# Substitutions in a minibinder against a Streptomyces oxidoreductase

The target is an SDR family NAD(P)-dependent oxidoreductase from Streptomyces.

Target sequence: MATPSESTVENLQPQIEYNFYGAVTAARAVLPAMREAGAGTLLFTTGGGSINPVPMLGNVNAAAGALRNWVLNLHNELAGSGVYAAHVAISTWIGDDGPEGIPAATPDQIAPLYWDLHERRDQPEAVFTG

Starting binder sequence: SRSKQLRKLRKLLEWGNVPLFFLDDDYLLVTRFDDDDDAYRIEVYPVNSDSLDPVASATVDYDPDDVGAVNDELEDAIRDLRRELRRRR

All structures here are predicted, and every binding outcome is computed from them rather than measured.

## A peripheral loop and the surface around target W115

Round 1 makes D35->V in a binder loop, where the aspartate only grazes target Y18. The variant is predicted to perform on par with the starting design, which remains the working design. V35 has no consistent target contact, so the position probably contributes little.

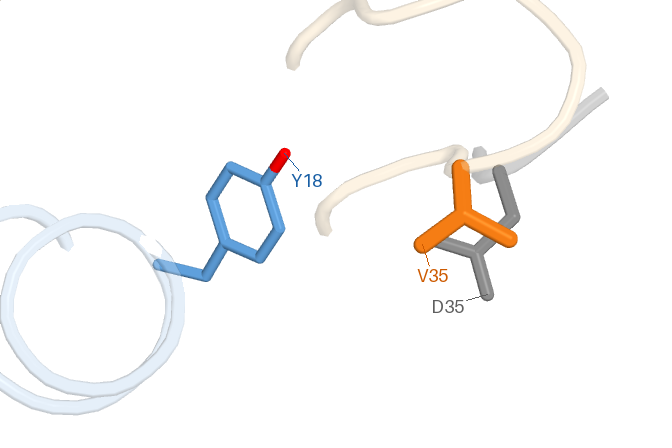
D35->V beside target Y18, with the old side chain gray, the new one orange and target residues blue. The close-ups each come from a single predicted structure, whose polar contacts are dashed; the description keeps to bonds found in a majority of the models.

Round 2 makes Q5->E in binder helix 1, where the glutamine rests against target W115. The computed effect on binding is neutral, and Q5 stays. Glutamate keeps the same contact, suggesting that the packing does not depend on the amide.

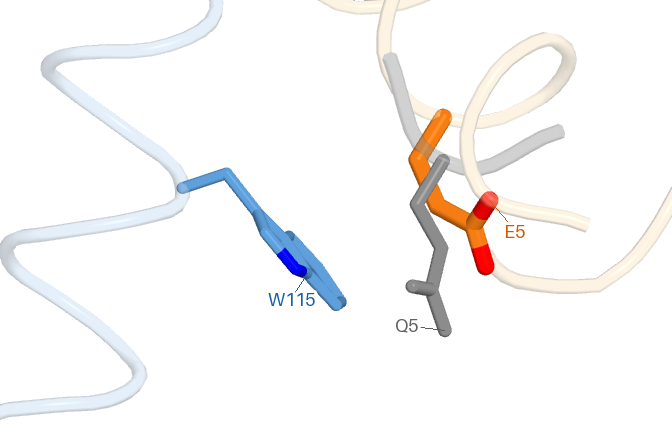
Q5->E with target W115.

Round 3 combines R2->K/Q5->M. Both original residues touch target W115, and R2, in the binder's N-terminal loop, forms salt bridges with target D116 and E119. Judged against the working design, the pair confers no predicted change in binding and is set aside. K2 and M5 still meet W115, but the salt bridges disappear. They may be worth little, or methionine may offset their loss.

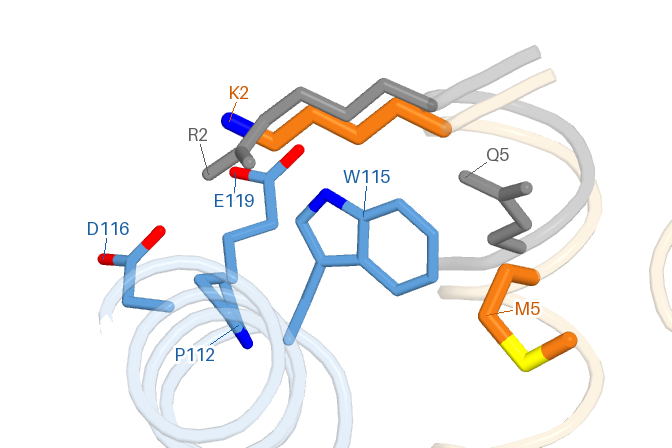
R2->K/Q5->M with target P112, W115, D116 and E119.

Round 4 makes F22->M in binder strand 1. The phenylalanine forms a backbone hydrogen bond with target T41 and lies against target T41, W115 and H118. The variant is predicted to match the working design and is not kept. M22 instead contacts target A26, V30 and L42. Binder L20 loses its backbone bond to target L43, while binder P19 gains one to target T45. The strand appears to settle into a different, comparable arrangement.

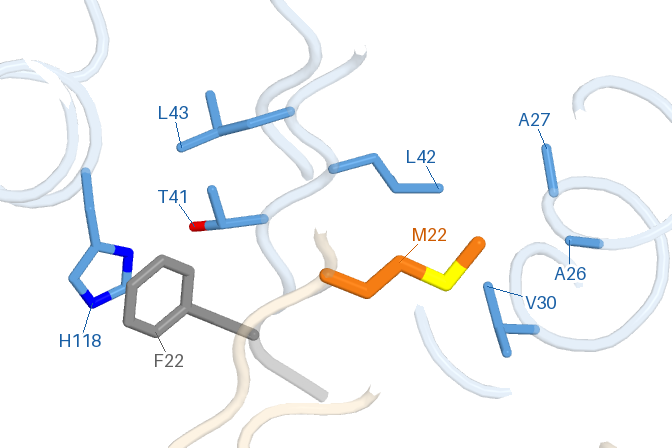
F22->M with target A26, V30, T41, L42 and H118.

Round 5 makes Q5->R, again replacing the glutamine beside target W115. The modelled effect is neutral, so Q5 remains. Arginine keeps that contact and adds a salt bridge to target E119. Binder V47 also reaches W115, but binder L9 loses target Y114. These changes may cancel, and an exposed salt bridge often gains little in competition with water.

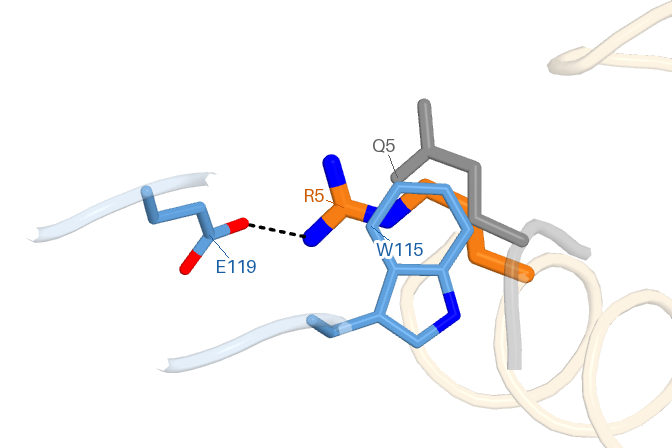
Q5->R with target W115 and E119.

## Strand 1 and helix 1

Round 6 combines V18->I/F21->R. Binder V18, in a loop, brushes target L43 and T45, while F21 in strand 1 nestles among target A26, A27, V30, L42 and F44. Relative to the working design, the pair confers weaker predicted binding and is dropped. I18 only skims T45, R21 makes marginal contact with L42, L43 and F44, and binder P19 and L23 lose target A23 and V30, respectively. A charged side chain is a poor match for this nonpolar pocket and is the likelier cause, although neither substitution is tested alone.

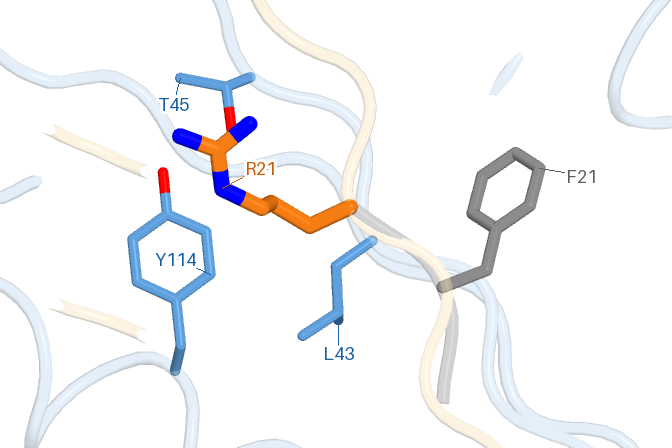
F21->R with target L43, T45 and Y114, the old binder overlaid on the new pose.

Round 7 makes Q5->P at the helix 1 position touching target W115. The variant is predicted to outperform the working design and replaces it. Proline keeps the W115 contact, binder L20 gains target Y114, and binder R2 loses its salt bridge to target E119. Since glutamate, methionine and arginine also reach W115 without a predicted benefit, proline's rigidity may be what matters. Its ring can sit against an aromatic face and is often tolerated near the start of a helix.

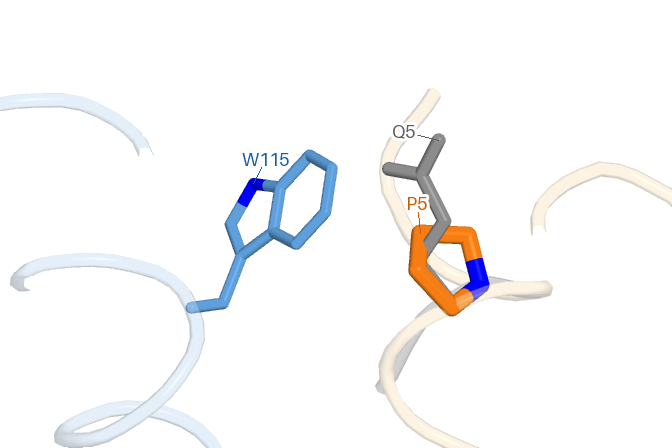
Q5->P with target W115.

Round 8 combines P5->Q/D38->A. Binder P5 touches target W115, whereas D38 in strand 3 has no lasting target contact. The computed effect is unfavorable for binding, and the working design keeps P5 and D38. Q5 still meets W115 and binder R2 regains target E119, but binder L9 and L20 both lose target Y114. A38 makes no regular contact either. Because this largely reverses round 7, removing the proline is the likely cause.

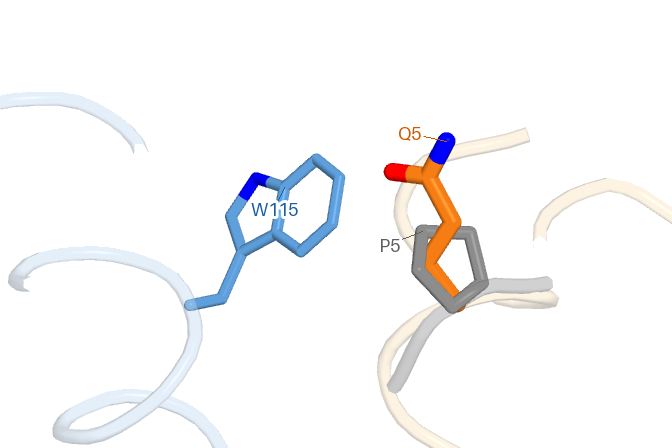
P5->Q with target W115.

## Helix 2 and the paired strands

Round 9 combines N71->H/R82->Q in binder helix 2. N71 touches target T25, and R82 hydrogen-bonds to the backbone of target V30. Judged against the working design, the pair confers improved predicted binding, and both substitutions are carried forward. H71 contacts target Y21 as well as T25, binder V67 also gains Y21, and Q82 lies against V30 without the hydrogen bond. The imidazole ring plausibly extends the interface over the tyrosine, but this round cannot divide the credit.

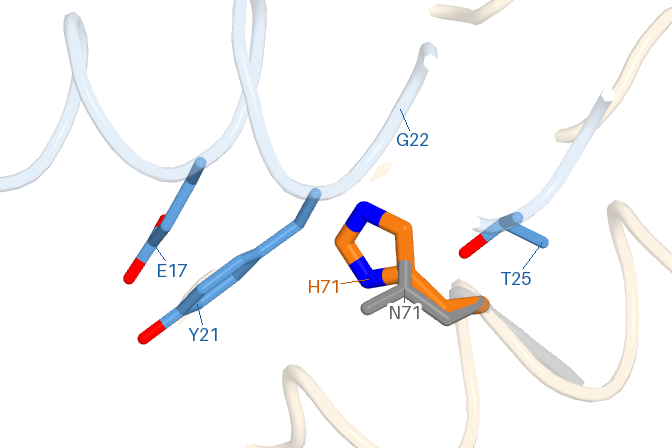
N71->H with target E17, Y21, G22 and T25.

Round 10 combines L20->I/F22->L in strand 1. Binder L20 pairs its backbone with target L43 and touches target Y114; F22 pairs with target T41 and touches T41, W115 and H118. The variant is predicted to perform on par with the working design and is not adopted. Both replacements preserve these interactions, and binder P19 gains target F44. Backbone pairing with nonpolar side chains seems sufficient here, even without an aromatic ring at position 22.

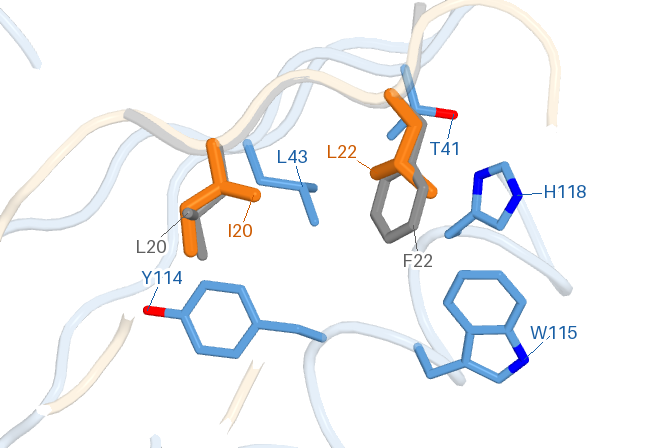
L20->I/F22->L with target T41, L43, Y114, W115 and H118.

Round 11 combines L20->F/L74->F. Binder L20 engages target L43 and Y114, and L74 in helix 2 touches target T25. The modelled effect is neutral, and both leucines stay. F20 keeps the same partners, while F74 spreads across target G22, T25 and A26. Nearby contacts are exchanged: binder P19, for example, gains target F44 but loses target A23. The larger rings appear to fit, with no net benefit.

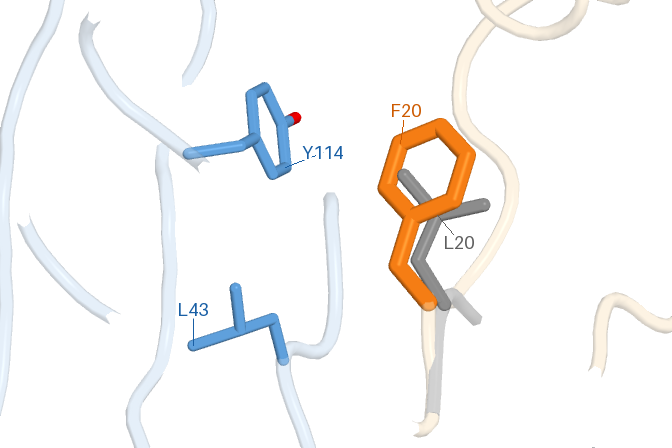
L20->F with target L43 and Y114.

Round 12 makes I78->F in helix 2, where the isoleucine sits against target A26 and A29. Compared with the working design, it confers diminished predicted binding and is rejected. F78 touches the same alanines, but binder Y62 loses target E17 and Y18, and binder V67 loses E17. Binder Y40 and H71 hydrogen-bond to E17 instead, and H71 also bonds to target T25. The ring may be too bulky for this close approach, shifting the helix and its neighbors.

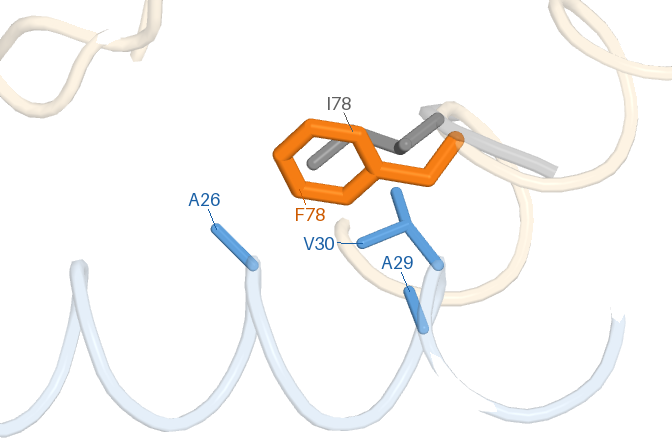
I78->F with target A26, A29 and V30.

Round 13 makes F22->Y, adding a hydroxyl to the binder ring that meets target T41, W115 and H118. The variant is predicted to perform worse than the working design, so F22 stays. Y22 retains those contacts and the backbone bond to T41, while binder L20 loses target Y114. The contacts explain little here. The hydroxyl may be poorly accommodated at a position where the nonpolar replacements of rounds 4 and 10 are tolerated.

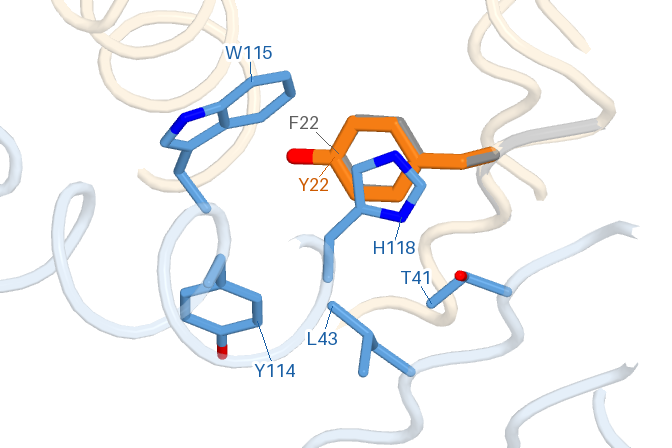
F22->Y with target T41, L43, Y114, W115 and H118.

## The rim near target A29 and the nonpolar center

Round 14 combines S49->T/R79->E. Binder S49, in a loop, has no persistent target contact. R79 in helix 2 touches target A29 and hydrogen-bonds to the backbone of target R28 and A29. The computed effect is neutral, and neither substitution is kept. T49 likewise makes no regular contact, E79 only grazes A29, and binder Q82 picks up a hydrogen bond to the A29 backbone. Tolerance of a charge reversal suggests that the arginine's bonds are dispensable or easily replaced.

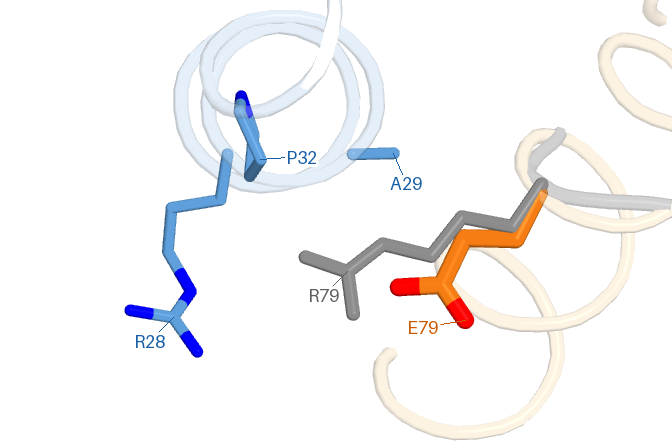
R79->E with target R28, A29 and P32.

Round 15 combines R79->A/Q82->D, replacing the arginine bonded to target R28 and A29 and the glutamine beside target V30. Judged against the working design, the pair confers no predicted change and is set aside. A79 hardly reaches A29, while D82 keeps the V30 contact. Binder D25 gains a hydrogen bond to target H118, and binder R86 meets target A33. These may compensate, but this rim again appears permissive.

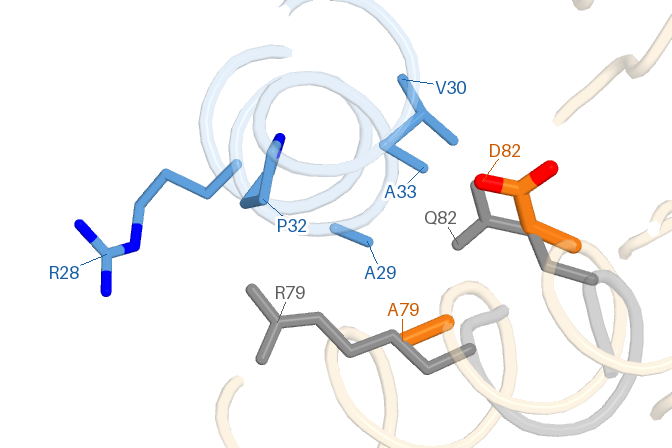
R79->A/Q82->D with target R28, A29, V30, P32 and A33.

Round 16 combines L20->I/Q82->R. Binder L20 engages target L43 and Y114, and Q82 touches target V30. The variant is predicted to perform on par with the working design, which is retained. I20 preserves the leucine's interactions, and R82 restores the hydrogen bond to the V30 backbone. This points toward H71 as the source of the round 9 gain, although the accompanying substitution leaves some doubt.

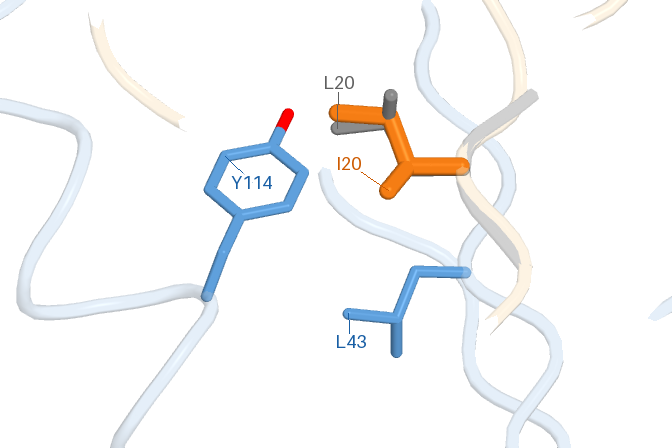
L20->I with target L43 and Y114.

Round 17 combines L13->H/F22->M. Binder L13 in helix 1 contacts target P107, I110, A111 and Y114, and F22 engages target T41, W115 and H118. The modelled effect is unfavorable for binding, and the pair is discarded. H13 loses A111, while M22 gives up the phenylalanine's partners and its backbone bond, meeting target V30 instead. Binder Y62 and V67 also lose target E17, as in round 12. Since F22->M alone is neutral in round 4, polar histidine in a nonpolar patch is a plausible cause, but the background differs and both substitutions may contribute.

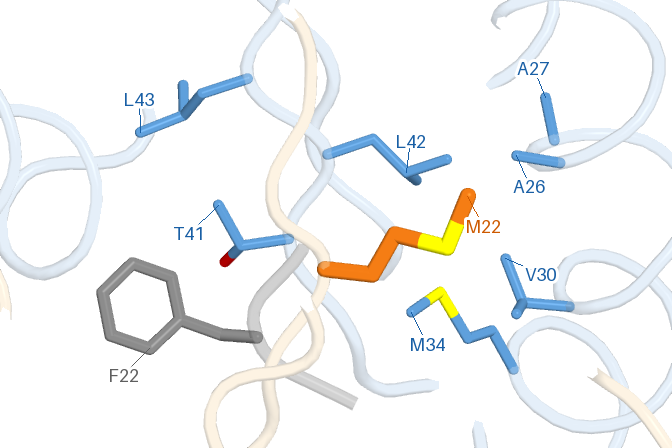
F22->M with target A26, V30, T41, L42 and L43.

## The interface as a whole

The best design is the working design from round 9, carrying Q5->P/N71->H/R82->Q. It is predicted to bind far better than the starting design, and its interface is modelled with confidence.

Final binder sequence: SRSKPLRKLRKLLEWGNVPLFFLDDDYLLVTRFDDDDDAYRIEVYPVNSDSLDPVASATVDYDPDDVGAVHDELEDAIRDLQRELRRRR

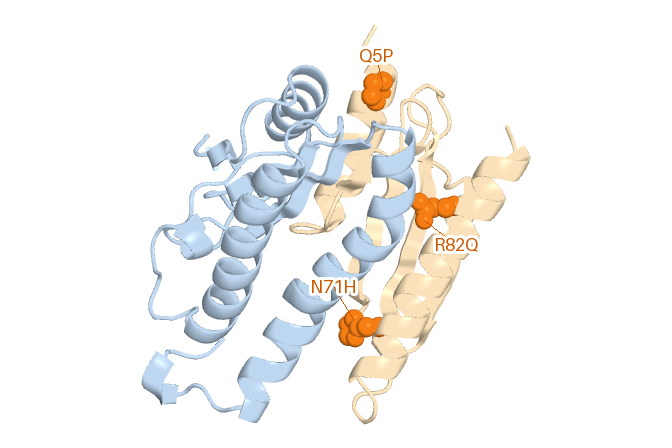
The final complex, with the target pale blue, the binder pale orange and side chains that differ from the start as orange spheres.

The predictions favor a binder strand that pairs with target T41 and L43 and carries nonpolar side chains. Binder F21 fills the pocket formed by target A26, A27, V30, L42 and F44. Position 20 accepts leucine, isoleucine or phenylalanine against target Y114, and position 22 accepts phenylalanine or leucine against target W115 and H118.

In helix 1, they favor proline at position 5 beside target W115. Leucines 6, 9 and 13 cover the target surface from P107 to W115, although only L13 is varied. In helix 2, they favor isoleucine at 78 against target A26 and A29, and probably histidine at 71 against target Y21 and T25. Binder positions 35, 49, 79 and 82 appear tolerant, and the salt bridge to target E119 brings no evident predicted advantage.

The predictions argue against tyrosine at binder position 22 and phenylalanine at 78. With less certainty, because each comes paired with another substitution, they also argue against arginine at 21 and histidine at 13, both of which put polar groups on the target's nonpolar surface.